# Notes on a Nanobody Against a Bacterial Arsenate Reductase

The target was an arsenate reductase of the glutaredoxin family from Actinomycetota, a type of enzyme that reduces arsenate to arsenite. The binder was a nanobody, a single antibody domain whose three loops (CDR1, CDR2 and CDR3) usually do most of the binding. Nothing here was measured: the structures and the outcomes were all computed. Residue numbers simply count along each chain, without an antibody numbering scheme.

Target sequence: MDPVTVFHNPRCSKSRGALELLRARGIEPVVVEYLKDPLDRAGLERILGATGVAPAALVRNDGRFRELGLDRADCATREQVVGVLLAHPELMERPVVFVGERAVIARPPEKVAELLD

Starting design: QVQLVESGGGLVQAGGSLRLSCAASGFTSSSFFMYWYRQAPGKEREWVAAIIEGFNRIEYADSVKGRFTISRDNAKNTVYLQMNSLKPEDTAVYYCYVWNDGSYWGQGTQVTVSA

This is the structural model for those sequences.
Amino acid sequence: MDPVTVFHNPRCSKSRGALELLRARGIEPVVVEYLKDPLDRAGLERILGATGVAPAALVRNDGRFRELGLDRADCATREQVVGVLLAHPELMERPVVFVGERAVIARPPEKVAELLD
Amino acid sequence: QVQLVESGGGLVQAGGSLRLSCAASGFTSSSFFMYWYRQAPGKEREWVAAIIEGFNRIEYADSVKGRFTISRDNAKNTVYLQMNSLKPEDTAVYYCYVWNDGSYWGQGTQVTVSA
């Protein structure tokens, strides 16, 4: 089985739910609490490449986004999204789950099953 | 074309040390995810250490923290696992996994720790 890595926010119920689903299947992932240490450009680009999401989908559209005075029009391209998430890592959508080279944003948590046999 | 070759395994007494190497050939990028896994007889593979370079992370499984150290030499495209204070329960085949432009497993190296 390919390596499993979870980009985890312990305060997020979907992020906790993804870990619970993996562990219920006997899978102990590498857990990265990405808010504790700096993210760099290469890591964000790997997330975008592996998930294949439109770049804007990786940026949360929540109260924090509005508090920062950000504009969704400035979160459209890969370069813009990487820039926003380097400055404001709390805005990254989570959890991001990798199985080998493939990844999903596990919202709902059950989407991790798409990466499993 | 890309190959991973683990080496450095062997027989060692409890309390001893070994250093495993994972030499990668055919890679052209310096940024990659690297994992050491191990598999004991009759058990599933489990991860023991990881370098997740795009996130500047080194992670260890709880069972090896403080005893094992993962490191890399970019000039040689080699990842190391320094294993100290070895215990009989560390006995396993140790595998290297690398994700770069593609993902690859090594063939494994046997580590046997005698009581």
């Amino acid at each position: 089985m390919d390596p499993v890595t979870v980009f985890h926010n312990p305060r997020c119920s979907k992020s906790r739910g993804a870990l619970e689903l993996l562990r219920a299947r006997g899978i102990e992932p590498v857990v990265v609490e990405y808010l504790k240490d700096p993210l760099d450009r290469a890591g964000l680009e790997r997330i975008l490449g592996a998930t294949g999401v439109a770049p804007a989908a990786l940026v949360r559209n929540d109260g924090r986004f509005r508090e920062l005075g950000l504009d969704r029009a400035d979160c459209a391209t890969r370069e813009q999204v990487v820039g926003v998430l380097l400055a404001h890592p709390e805005l990254m959508e989570r959890p991001v789950v990798f199985v080998g080279e493939r990844a999903v944003i596990a919202r709902p948590p059950e989407k991790v099953a798409e990466l499993l046999d | 074309q890309v190959q991973l070759v683990e080496s450095g395994g062997g027989l060692v007494q409890a309390g001893g040390s070994l250093r495993l190497s994972c030499a990668a050939s055919g890679f052209t990028s310096s940024s990659f995810f690297m994992y050491w896994y191990r598999q004991a007889p009759g058990k599933e593979r489990e991860w023991v250490a990881a370098i997740i370079e795009g996130f500047n992370r080194i992670e260890y499984a709880d069972s090896v923290k403080g005893r094992f150290t993962i490191s890399r030499d970019n000039a040689k495209n080699t990842v190391y696992l320094q294993m100290n204070s070895l215990k009989p329960e560390d006995t396993a085949v140790y595998y290297c996994y690398v994700w770069n432009d593609g993902s690859y497993w090594g063939q494994g190296t046997q580590v046997t720790v005698s009581a």

In its modelled pose, the starting design sat across several target segments: the N-terminal stretch around P3 and T5, the strand V30–V32, the loop at D37 and P38, the helix carrying R46, and the F98–E101 segment. From CDR1, Y35 lay against target P3 and V30 and hydrogen-bonded to T5, while F33 covered R46. From CDR2, R57 formed a salt bridge with D37. From CDR3, Y97 rested on P3, W99 covered F98 and E101, and S103 hydrogen-bonded to E101. Each variant below is compared with the best design so far, which at first was this one.

Variant 1. Comment attached to Y97→G with W99→H, both in CDR3: predicted to hurt binding, so the starting design was kept. Y97 had rested on target P3, and W99 had covered F98 and E101. With both replacements in place, the model gave no dependable placement for either residue. A likely reason is lost contact surface, since glycine has no side chain and histidine is smaller and more polar than tryptophan. The pair cannot be separated.

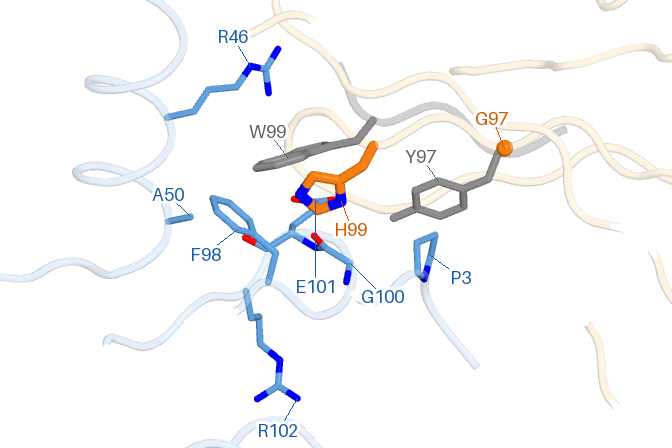
Y97→G and W99→H laid onto the earlier design's pose, with old side chains in gray, new ones in orange and target residues P3, F98 and E101 among those in blue. The close-ups each come from a single predicted structure, whose polar contacts are dashed; the description keeps to bonds found in a majority of the models.

Variant 2. Let's talk about Y35→F in CDR1 with Y97→P in CDR3. Together they were predicted to help binding by a large margin, and this variant became the best design so far. F35 kept its contact with target P3 and V30 but lost the hydrogen bond to T5, and P97 only grazed P3. The whole pose moved. S31 gained a hydrogen bond to E101, and F32 now covered R46 and bonded to E101 through its backbone. In exchange, F33 left R46, W47 lost its bond to the backbone of E28, and W99 left F98. The new CDR1 contacts may account for the gain, but neither replacement can be credited alone.

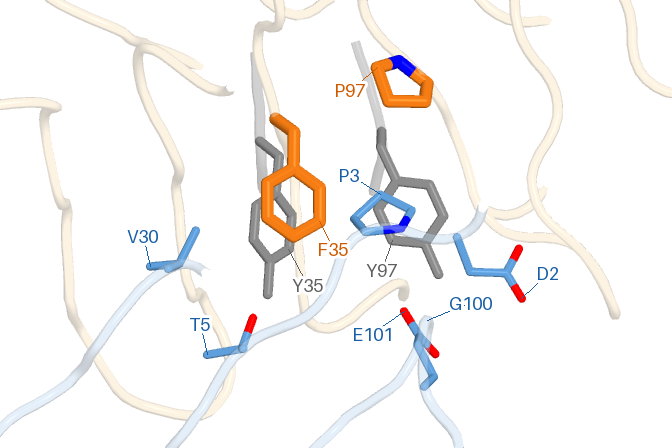
Y35→F and Y97→P, with target residues D2, P3, T5, V30, G100 and E101.

Variant 3. Predicted affinity for the F32→N, F33→R variant, changed at two neighbouring CDR1 positions, went down sharply, and the best design so far stayed in place. F32 had touched target R46, F98 and E101, with a backbone hydrogen bond to E101, while F33 had lain against T5, F98 and E101. Neither new residue could be placed with confidence. Polar asparagine and charged arginine probably made poor substitutes for two aromatic rings beside F98.

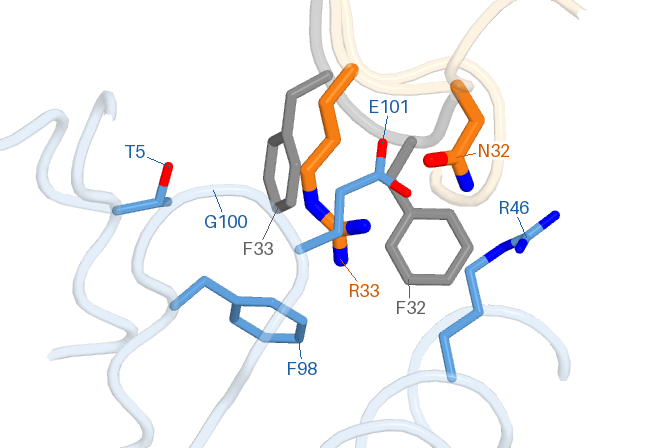
F32→N and F33→R laid onto the earlier design's pose, with target residues T5, R46, F98, G100 and E101.

Variant 4. For the variant with I52→L in CDR2 and W99→Q and S103→T in CDR3, binding to the target probably improved, and it became the best design so far. W99 had lain against target G100, E101 and R102. Q99 instead touched P3 and G100 and hydrogen-bonded to the backbone of both. T103 kept a side-chain bond to D2 and added contact with P3, while L52 stayed on the fringe of T5 and V32. S31 and F32 lost their bonds to E101. A plausible reason is that glutamine's polar side chain could pair with exposed backbone where tryptophan had not, though the three replacements were not tested apart.

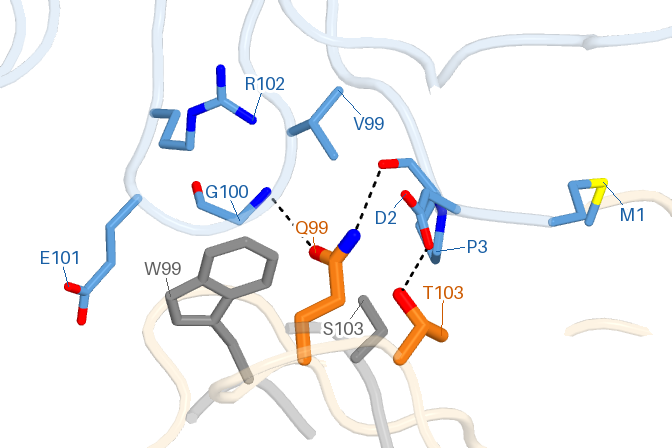
W99→Q and S103→T, with target residues M1, D2, P3, V99, G100, E101 and R102.

Variant 5. In silico, the affinity of the A50→N, L52→D, F55→L variant, with all three changes in CDR2, declined greatly relative to the best design so far, which was retained. A50 had touched target V30, L52 had sat at the edge of T5 and V32, and F55 had filled a pocket formed by F7, G43, R46, I47 and F98. None of the three new residues had a trustworthy position. One likely problem was the placing of polar and charged groups near greasy valines, but the loss cannot be assigned to a single replacement.

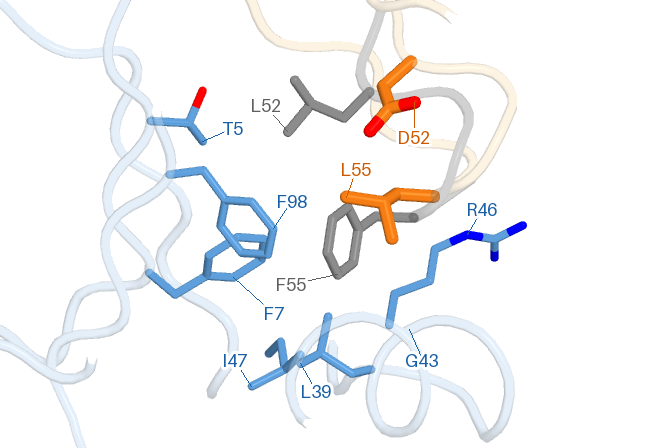
L52→D and F55→L laid onto the earlier design's pose, with target residues T5, F7, L39, G43, R46, I47 and F98.

Variant 6. Comment attached to E53→A in CDR2 with D101→R in CDR3: predicted to matter little for binding, so the best design so far was left unchanged. Neither original residue had a steady contact with the target. A53 gained a backbone hydrogen bond to target R46, R101 came only marginally near E101, and the backbones of N100 and E101 paired. These additions did not translate into a predicted gain, and the contacts do not show why.

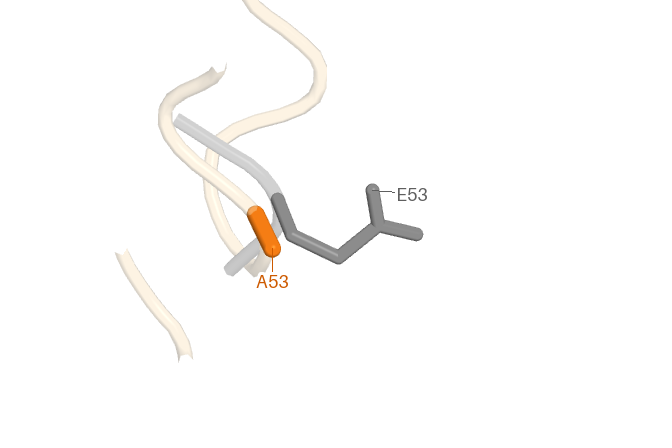
E53→A, with no target residue close enough to be drawn.

Variant 7. Let's talk about F55→L in CDR2 with T103→S in CDR3. The pair was predicted to hurt binding badly, and the best design so far stood. F55 had occupied the pocket of F7, G43, R46, I47 and F98, and T103 had hydrogen-bonded to D2 and touched P3. Neither replacement was placed reliably. Leucine is greasy but lacks an aromatic ring, and serine lacks threonine's methyl group, so both probably offered less contact.

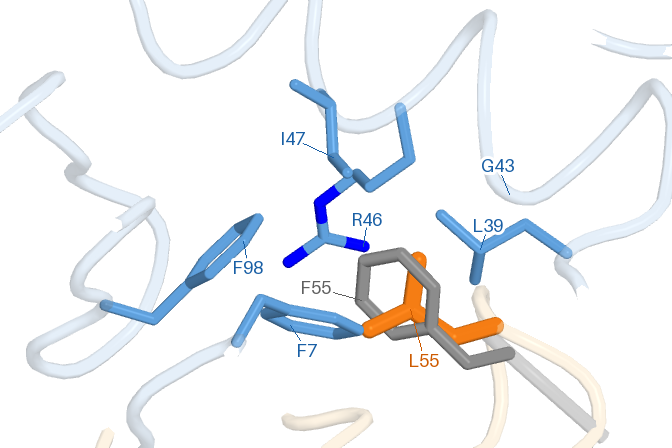
F55→L, with target residues F7, L39, G43, R46, I47 and F98.

Variant 8. Predicted affinity for the F33→L, F55→R variant, altered in CDR1 and CDR2, went down sharply, and the best design so far was kept. L33 moved from target F98 and G100 to R46, while R55 lost all steady contact with the pocket F55 had filled. New backbone bonds from D101 and G102 to E101 did not make up for this, and Q99 lost its bond to the backbone of P3. Arginine was probably a poor fit for a pocket lined by greasy residues and the like-charged R46.

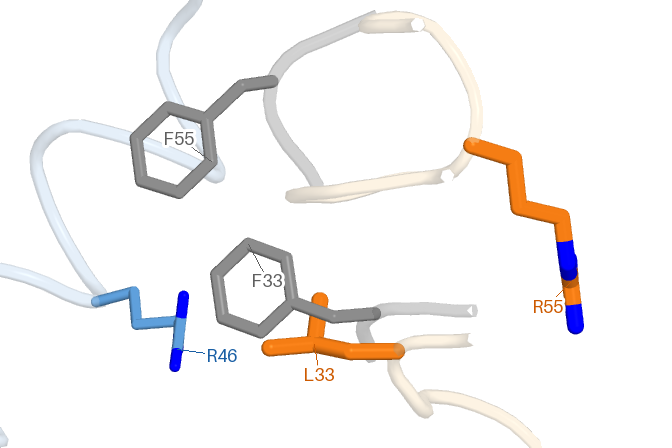
F33→L and F55→R, with the old binder laid onto the new pose and target residue R46.

Variant 9. For the variant with F32→Q and F33→Y in CDR1 and T103→R in CDR3, binding to the target probably deteriorated by a wide margin, and the best design so far remained. Q32 lost the contacts F32 had made with target R46 and E101. Y33 left F98 and G100 for a hydrogen bond to R46. R103 gave up D2 and P3 and lay against M1, where Y37 and R45 no longer made contact. Q99 also lost its bond to the backbone of G100. The likeliest explanation is aromatic and polar contacts lost together, with too little in return.

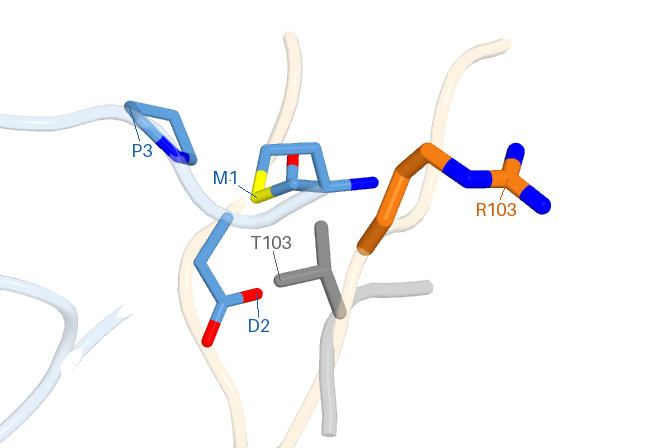
T103→R, with target residues M1, D2 and P3.

Variant 10. In silico, the affinity of the F32→K, F33→W, F35→A variant, with all three changes in CDR1, declined greatly relative to the best design so far, which was carried on. K32 and A35 had no steady contact, whereas F32 had touched target R46 and E101, and F35 had touched P3 and V30. W33 shifted from F98 and G100 to P3, and the pose moved with it. Y37 left M1 and P3 for E28. Lysine's positive charge near R46 and alanine's small size may both have contributed.

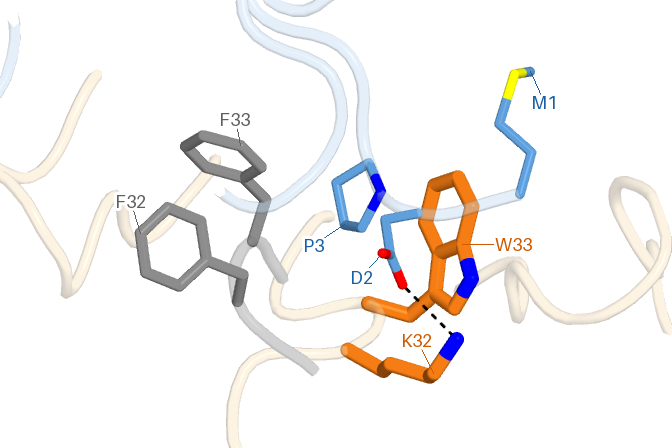
F32→K and F33→W, with the old binder laid onto the new pose and target residues M1, D2 and P3.

Variant 11. Comment attached to F35→Y in CDR1, R57→V in CDR2 and T103→S in CDR3: predicted to hurt binding severely, so the best design so far did not change. F35 had touched target P3 and V30, R57 had held D37 through a salt bridge and hydrogen bonds, and T103 had bonded to D2. No new residue had a dependable placement. Uncharged valine cannot form a salt bridge, which may be part of the loss, but three changes came at once.

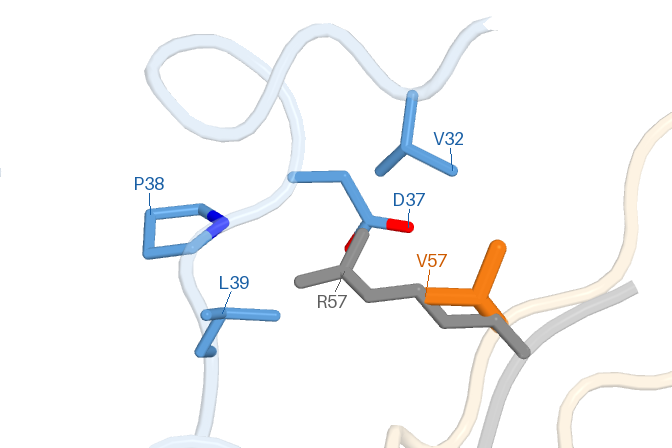
R57→V, with target residues V32, D37, P38 and L39.

Variant 12. Let's talk about F35→V in CDR1, R57→Y in CDR2 and Q99→K in CDR3. The set was predicted to hurt binding badly, and the best design so far held. It put at risk F35's contact with target P3 and V30, R57's salt bridge with D37, and Q99's bonds to the backbone of P3 and G100. None of the new side chains settled into a reliable position. Valine's smaller surface and the missing charge at 57 are possible reasons, though they cannot be separated.

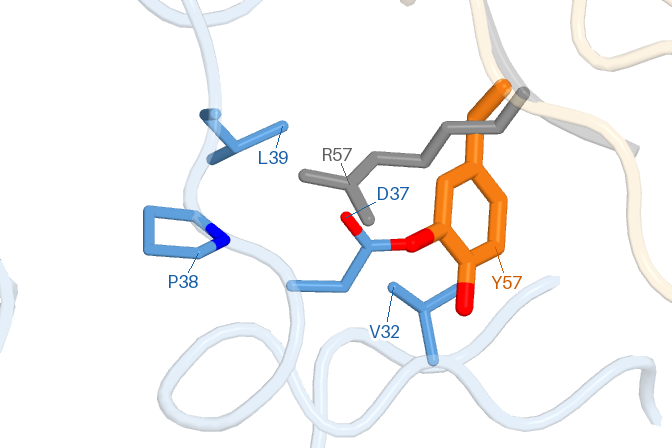
R57→Y, with target residues V32, D37, P38 and L39.

Variant 13. Predicted affinity for the S31→I, G102→R variant, changed in CDR1 and CDR3, went up, and it became the best design so far. Neither position had a steady target contact before or after. Elsewhere, the backbone of N100 paired with that of target E101, and W105 came to rest on P3. These contacts may have helped, but nothing in the model ties them directly to either replacement.

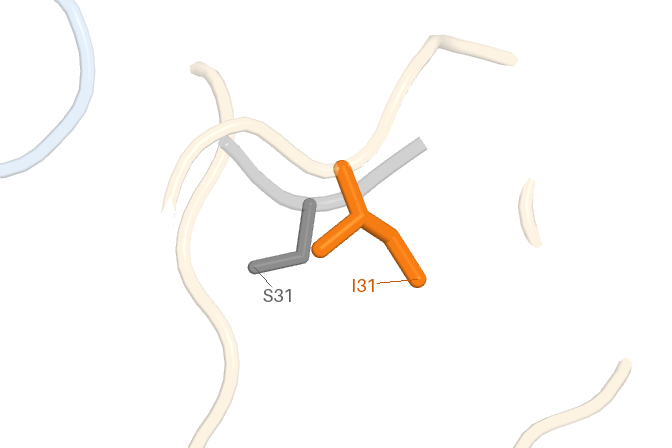
S31→I, with no target residue close enough to be drawn.

Variant 14. For the variant with F35→P in CDR1 and P97→A in CDR3, binding to the target probably deteriorated by a wide margin, and the best design so far stayed. P35 still touched target P3 but lost V30, and A97 lost P3 altogether. L52 also left T5, and the backbone pairing between N100 and E101 disappeared. Both new side chains were smaller than the old ones, which probably reduced the greasy contact around P3 and V30.

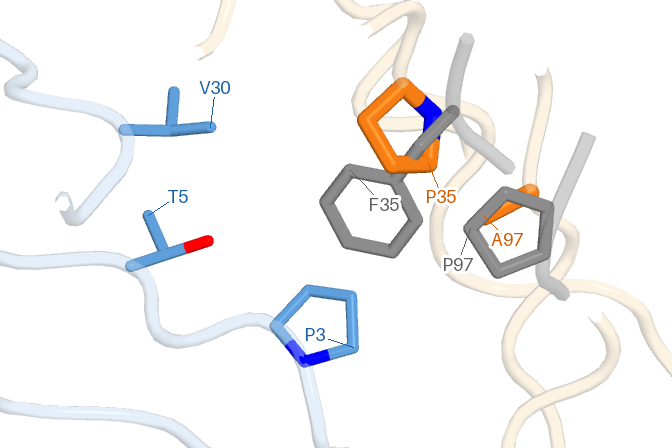
F35→P and P97→A, with target residues P3, T5 and V30.

Variant 15. In silico, the affinity of the R57→I, D101→S variant, altered in CDR2 and CDR3, was about on par with the best design so far, which was kept. I57 still touched target V32 but lost the salt bridge and hydrogen bond to D37. S101, like D101, stayed at the margin of E101. Isoleucine's greasy fit against V32 may have offset the lost charge pairing, although the second replacement leaves this uncertain.

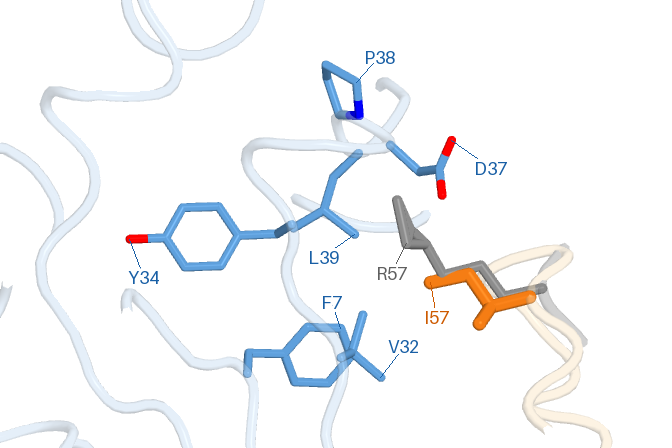
R57→I, with target residues F7, V32, Y34, D37, P38 and L39.

Variant 16. Comment attached to G54→N with F55→Y, neighbours in CDR2: predicted to hurt binding severely, so the best design so far was retained. G54 had lightly brushed target A42, G43 and R46, and F55 had filled the pocket of F7, L39, G43, R46, I47 and F98. Neither new residue could be placed with confidence. Tyrosine keeps the ring but adds a polar hydroxyl, and asparagine adds bulk, so either may have disturbed the fit.

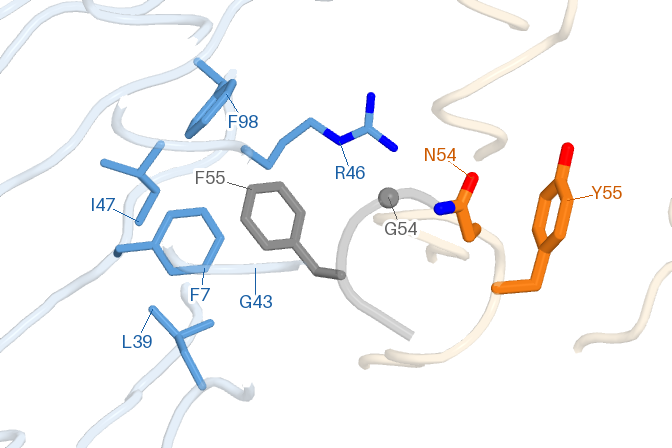
G54→N and F55→Y laid onto the earlier design's pose, with target residues F7, L39, G43, R46, I47 and F98.

The overall best was therefore variant 13, which carried Y35→F, Y97→P, I52→L, W99→Q, S103→T, S31→I and G102→R. Its predicted affinity was far above that of the starting design.

Final design: QVQLVESGGGLVQAGGSLRLSCAASGFTSSIFFMFWYRQAPGKEREWVAAILEGFNRIEYADSVKGRFTISRDNAKNTVYLQMNSLKPEDTAVYYCPVQNDRTYWGQGTQVTVSA

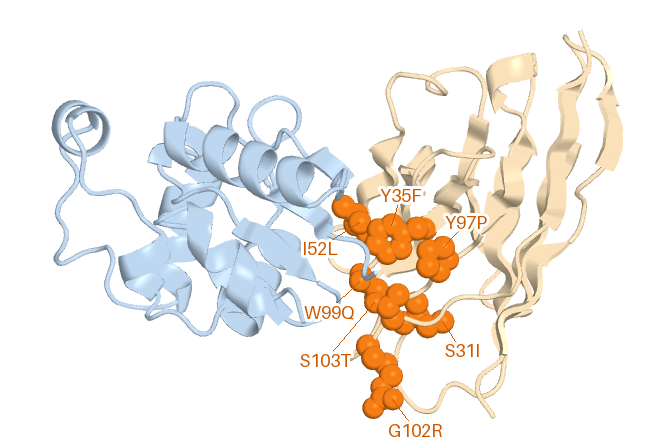
The whole final complex, with the target in pale blue, the binder in pale orange and the side chains that differ from the start as orange spheres.

What does this target want from a binder? The predictions favor a greasy, aromatic core with a few polar contacts around it. Phenylalanine at 55 filled the pocket of F7, L39, G43, R46, I47 and F98, and every variant that replaced it, with leucine, arginine or tyrosine, fell far behind. Phenylalanines at 32 and 33 lay near R46 and F98, and the polar, charged or other substitutes tried there also came with large predicted losses. At 35, phenylalanine against P3 and V30 was favored over tyrosine, alanine, valine and proline. All these replacements came with others, so the pattern is suggestive, not proof for any single position.

In CDR3, the predictions favor a polar, uncharged side chain at 99 to reach the backbone of P3 and G100, threonine at 103 to bond with D2 and touch P3, and proline at 97 against P3. Arginine at 57 paired with D37, yet isoleucine there cost little, so that charge looks useful but not essential. Positions 53 and 101 appeared tolerant, and the gain that came with the changes at 31 and 102 remains unexplained by direct contact. The clearest things to avoid are charge in the pocket of F55, polar or charged side chains in place of F32 and F33, and small side chains at 35.